Client: What is the target?

Consultant: It is a PARP-type domain-containing protein from Bacteroidaceae, possibly just one domain of it. The site is an acidic stretch of helices and loops with some hydrophobic side chains.

Client: The target sequence is: MPKEINRRKPIARKQHKCNFCGGIIEKGEKYDNATLEFDGTVYTWKSHLHCLNIASEIDDYDEEGISEDDFATWINEYVHDNHYDDEIDDICVEWQNKSIPELAKMIDKELHIELK

The starting antibody Fv, numbered sequentially along each chain, is: VH: EVQLVESGGGLVQPGGSLRLSCAASGLKSGLRYMSWVRQAPGKGLEWVSVFRYRDKTYNADSVKGRFTISRDNSKNTLYLQMNSLRAEDTAVYYCARHLQLGSMGVWGQGTTVTVSS VL: DIQMTQSPSSLSASVGDRVTITCRASQSVGIFLNWYQQKPGKAPKLLIYAASKLHSGVPSRFSGSGSGTDFTLTISSLQPEDFAIYYCQEYNLKTNMSTFGPGTKVDIK

How are designs judged?

Consultant: Each is compared with the reference, the best design so far. All structures and outcomes here are computed, not measured.

Client: What does heavy-chain S29F + R54I do?

Consultant: It is far less likely to bind, by the model. Ser29 in CDR-H1 only grazes target Tyr84 and Asp89, while Arg54 in CDR-H2 forms a salt bridge with Glu77. Isoleucine cannot supply that charge, but the design has no reliable pose, so the cause is uncertain.

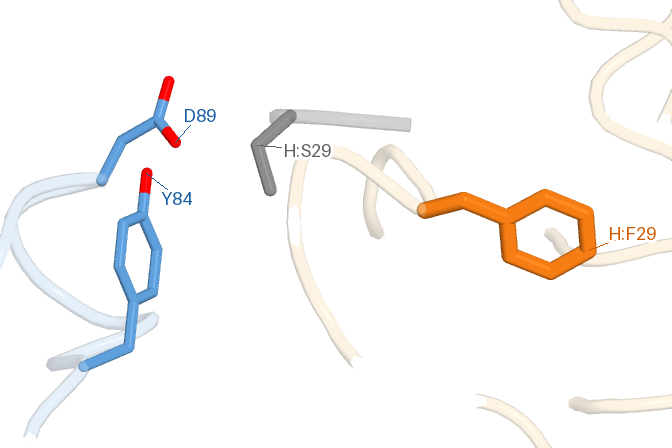
Heavy-chain S29F, overlaid on the earlier pose near target Tyr84 and Asp89, with the old side chain gray, the new orange and target residues blue. In every panel, a dashed line is a polar contact in that particular model; some don't hold up in repeat predictions, and the text doesn't count them.

Client: And heavy-chain R52Q + light-chain L93Y?

Consultant: That underperforms in silico. Heavy-chain Arg52 in CDR-H2 pairs with target Glu77 and Asp81, whereas neutral glutamine hardly reaches Asp81. In CDR-L3, Tyr93 keeps leucine's packing against target Glu57, Trp74, Tyr78 and Leu111 and adds a hydrogen bond to Glu57. The lost charge is a plausible cause.

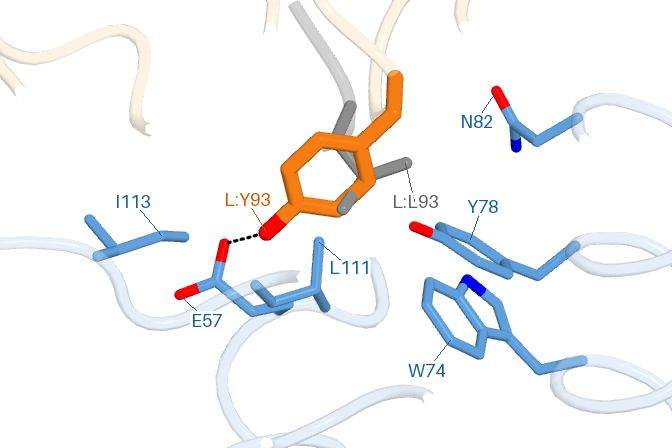
Light-chain L93Y among target Glu57, Trp74, Tyr78 and Leu111.

Client: How about heavy-chain R52H + L99R?

Consultant: It is predicted to destabilize the complex severely. His52, probably uncharged, offers target Asp81 a hydrogen bond in place of arginine's salt bridges. Arg99 in CDR-H3, like the leucine before it, only brushes the target, so its charge finds no firm partner.

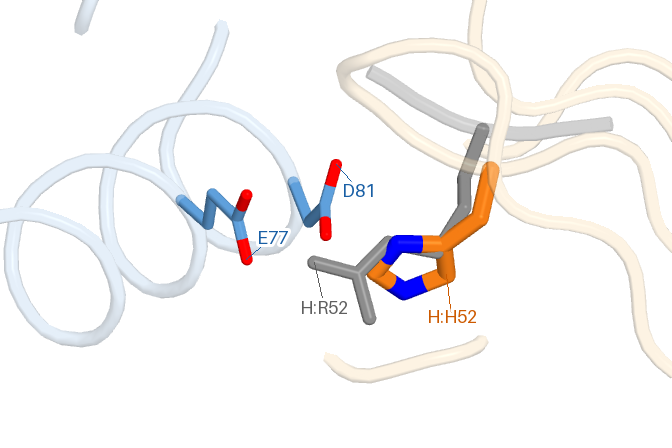
Heavy-chain R52H beside target Glu77 and Asp81.

Client: What about heavy-chain R52K + R54K?

Consultant: This is expected to enhance affinity, and it becomes the reference. Lys52 keeps the salt bridge to target Asp81, though both positions give up their bridges to Glu77. Heavy-chain Leu101 and light-chain Ile31 gain packing on target Glu110. The contacts do not fully explain the gain, but charge at 52 may matter chiefly for reaching Asp81.

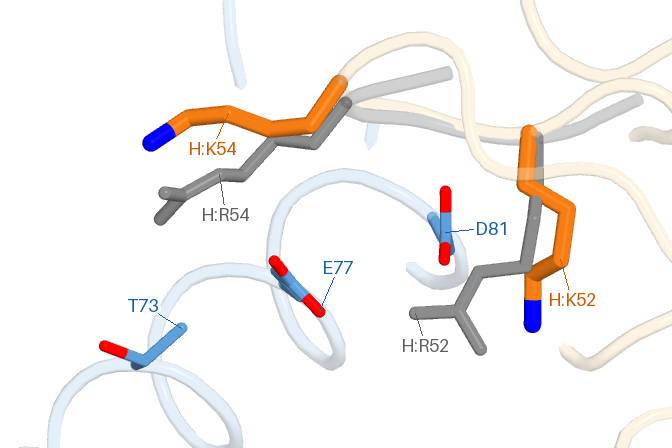
Heavy-chain R52K + R54K near target Glu77 and Asp81.

Client: With those lysines in place, what of heavy-chain L101A + light-chain L93Y?

Consultant: The design underperforms badly in silico. Heavy-chain Leu101 in CDR-H3 rests against target Asn82, His83 and Glu110, with a backbone hydrogen bond to Asn82. Alanine may be too small to support that fit, although no dependable pose emerges and light-chain Tyr93 could contribute.

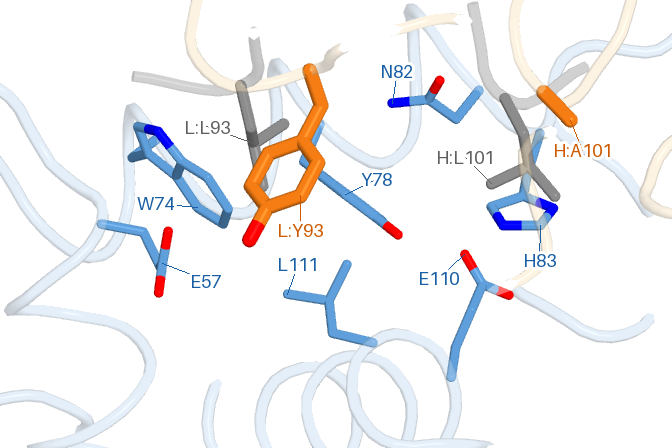
Light-chain L93Y + heavy-chain L101A, with target Glu57, Trp74, Tyr78, Asn82, His83 and Glu110.

Client: How does heavy-chain L99I + light-chain L93R fare?

Consultant: Expect a large reduction in affinity. Heavy-chain position 99 remains marginal to the interface. Light-chain Arg93 gains a salt bridge to target Glu57 but loses leucine's packing on Trp74 and Tyr78. Covering those aromatic rings seems worth more than another charge pair.

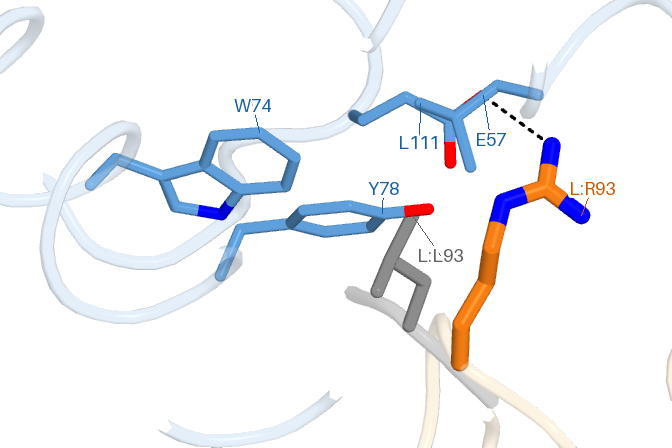
Light-chain L93R near target Glu57, Trp74, Tyr78 and Leu111.

Client: And heavy-chain Y33F + L101Y?

Consultant: By the model, it is less likely to bind. Phe33 in CDR-H1 lies against target Asp81 as tyrosine does. Tyr101 keeps a backbone hydrogen bond to Asn82 and adds a hydrogen bond to Glu110, but stops packing on Asn82 and His83. Light-chain Leu93 also leaves target Trp74, so the larger ring may disturb the fit.

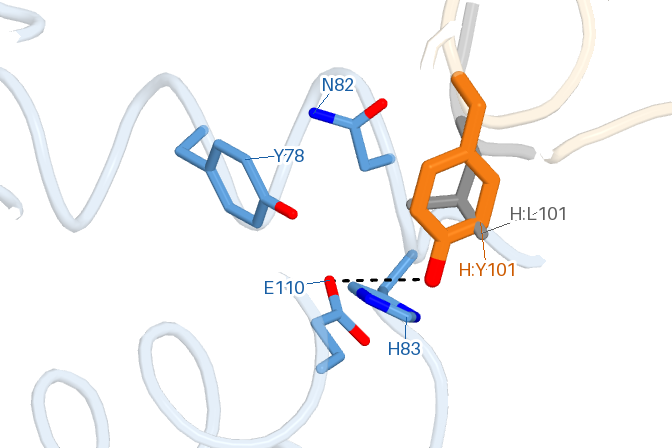
Heavy-chain L101Y beside target Asn82, His83 and Glu110.

Client: What happens with heavy-chain R97S + light-chain I31V?

Consultant: It performs about the same in silico, so the reference stays. Heavy-chain Ser97 in CDR-H3 loses arginine's salt bridge to target Asp86, and heavy-chain Arg32 loses its own. In CDR-L1, Val31 contacts target Ile113 instead of Glu110. Either those bridges add little or the new packing compensates.

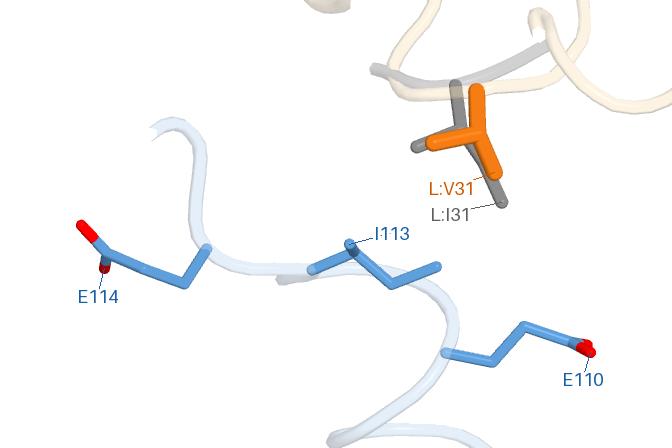
Light-chain I31V near target Glu110, Ile113 and Glu114.

Client: What about heavy-chain Y33N + L101Q?

Consultant: The pair is predicted to destabilize the complex greatly. Polar amides replace the ring on target Asp81 and the leucine against Asn82, His83 and Glu110. With no trustworthy pose, this design alone cannot show which loss matters.

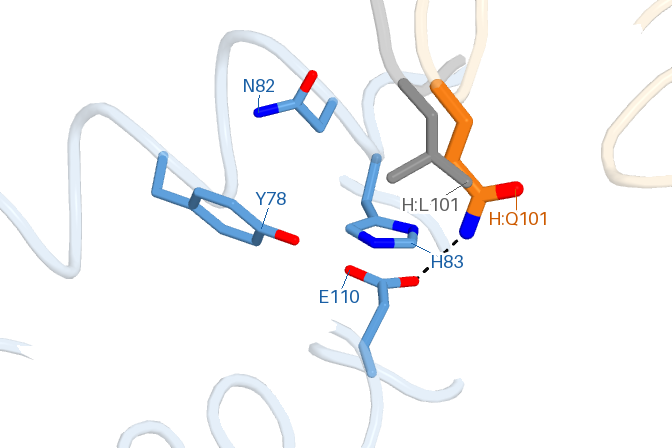
Heavy-chain L101Q with target Tyr78, Asn82, His83 and Glu110.

Client: And heavy-chain K56R + G102Q?

Consultant: It outperforms the reference in silico and replaces it. Arg56 in CDR-H2 keeps lysine's salt bridge to target Glu77 and also packs against it. In CDR-H3, Gly102 scarcely meets target Asn82, whereas glutamine rests on it and forms a hydrogen bond, as suits two amides. Either mutation or both could be responsible.

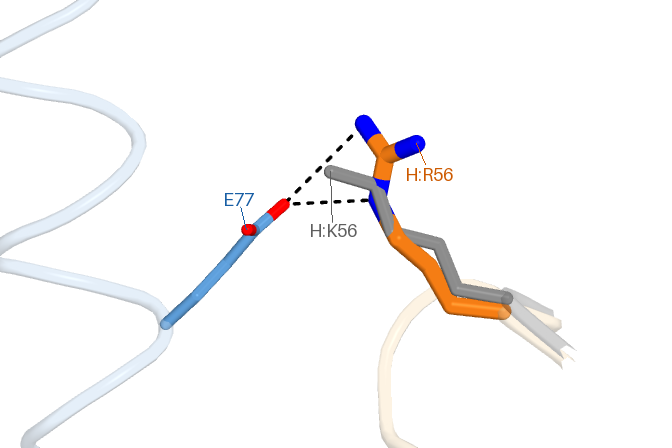
Heavy-chain K56R beside target Glu77.

Client: Building on that, how does heavy-chain Y33N + light-chain G30Y do?

Consultant: It is more likely to bind, by the model, and is carried forward. Heavy-chain Asn33 trades ring packing for hydrogen bonds to the side chain and backbone of target Asp81. In CDR-L1, Gly30 has no lasting contact, but tyrosine covers target Leu111 and Ile113 and hydrogen-bonds to Glu57, using both ring and hydroxyl. Credit cannot be divided, but Asn33 is tolerated here, which casts suspicion on L101Q in the earlier pairing.

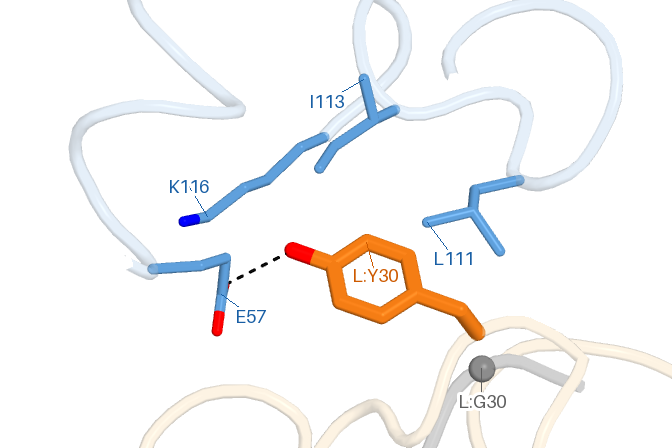
Light-chain G30Y among target Glu57, Leu111 and Ile113.

Client: What does heavy-chain K52I + L101E do to this reference?

Consultant: It is expected to reduce affinity sharply. Ile52 cannot keep lysine's salt bridge to target Asp81, and Glu101 puts negative charge where leucine meets Glu110. Both are plausible causes, though no convincing pose is available to check.

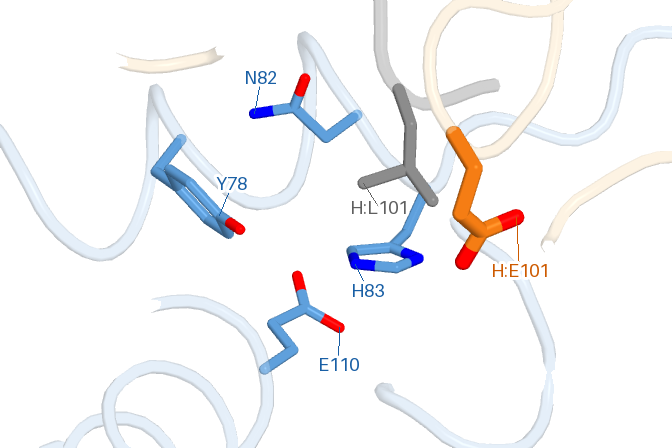
Heavy-chain L101E with target Asn82, His83 and Glu110.

Client: How about heavy-chain R97Y + light-chain L93Y?

Consultant: This one underperforms in silico. Heavy-chain Tyr97 replaces the salt bridge to target Asp86 with a hydrogen bond and packing. Light-chain Tyr93 keeps leucine's contacts and adds target Leu111. However, heavy-chain Gln102 loses its hold on target Asn82, so the bulkier rings may shift the interface.

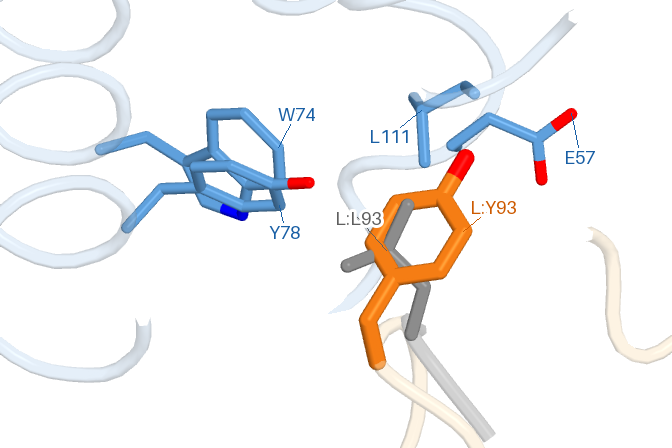
Light-chain L93Y against target Glu57, Trp74, Tyr78 and Leu111.

Client: And heavy-chain S29R + L101D?

Consultant: The model makes it much less likely to bind. Arg29 forms a salt bridge with target Asp89 but gives up serine's hydrogen bond to Asp86. Asp101 loses leucine's packing and its backbone bond to Asn82, and sits close to the like-charged Glu110. Repulsion and lost packing probably outweigh the new bridge.

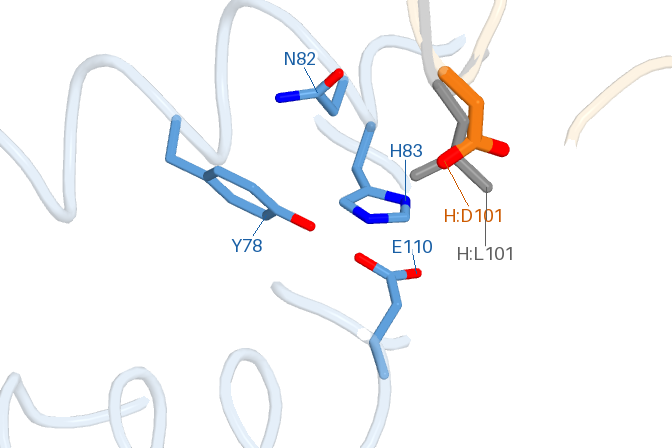
Heavy-chain L101D near target Asn82, His83 and Glu110.

Client: Which design is best overall?

Consultant: The one carrying heavy-chain Y33N + R52K + R54K + K56R + G102Q and light-chain G30Y. It far outperforms the start in silico, with a confidently predicted interface.

Its sequence is: VH: EVQLVESGGGLVQPGGSLRLSCAASGLKSGLRNMSWVRQAPGKGLEWVSVFKYKDRTYNADSVKGRFTISRDNSKNTLYLQMNSLRAEDTAVYYCARHLQLQSMGVWGQGTTVTVSS VL: DIQMTQSPSSLSASVGDRVTITCRASQSVYIFLNWYQQKPGKAPKLLIYAASKLHSGVPSRFSGSGSGTDFTLTISSLQPEDFAIYYCQEYNLKTNMSTFGPGTKVDIK

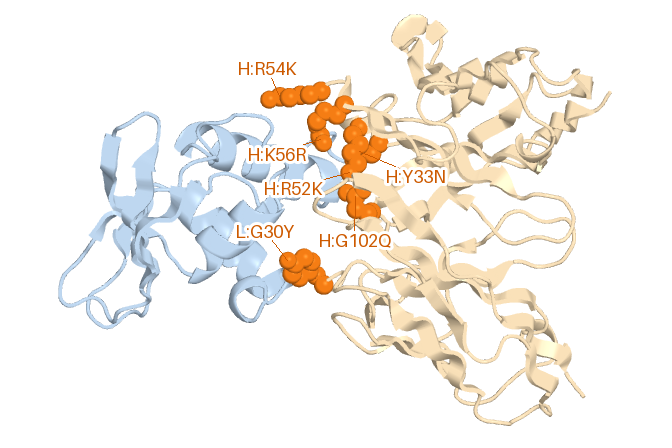
The whole final complex, with the target pale blue, the binder pale orange and side chains that differ from the start as orange spheres.

Client: So what does this target want from a binder?

Consultant: The predictions favor positive charge facing the target's acids, with heavy-chain Lys52 on Asp81 and Arg56 on Glu77, supported by hydrogen bonds from heavy-chain Asn33 and Gln102 to target Asp81 and Asn82. Heavy-chain Lys28, Arg32 and Arg97 reach the target's acidic loop at Asp86 and Glu87, though Arg97 appears dispensable.

They also favor close packing: heavy-chain Leu101 against target Asn82, His83 and Glu110, light-chain Leu93 on Trp74 and Tyr78, and light-chain Tyr30 and Phe32 around Leu111.

They disfavor removing the charge at heavy-chain 52, replacing heavy-chain Leu101, especially with an acid, and putting arginine or tyrosine at light-chain 93. Since every mutation comes paired with another, these preferences for single positions remain inferences.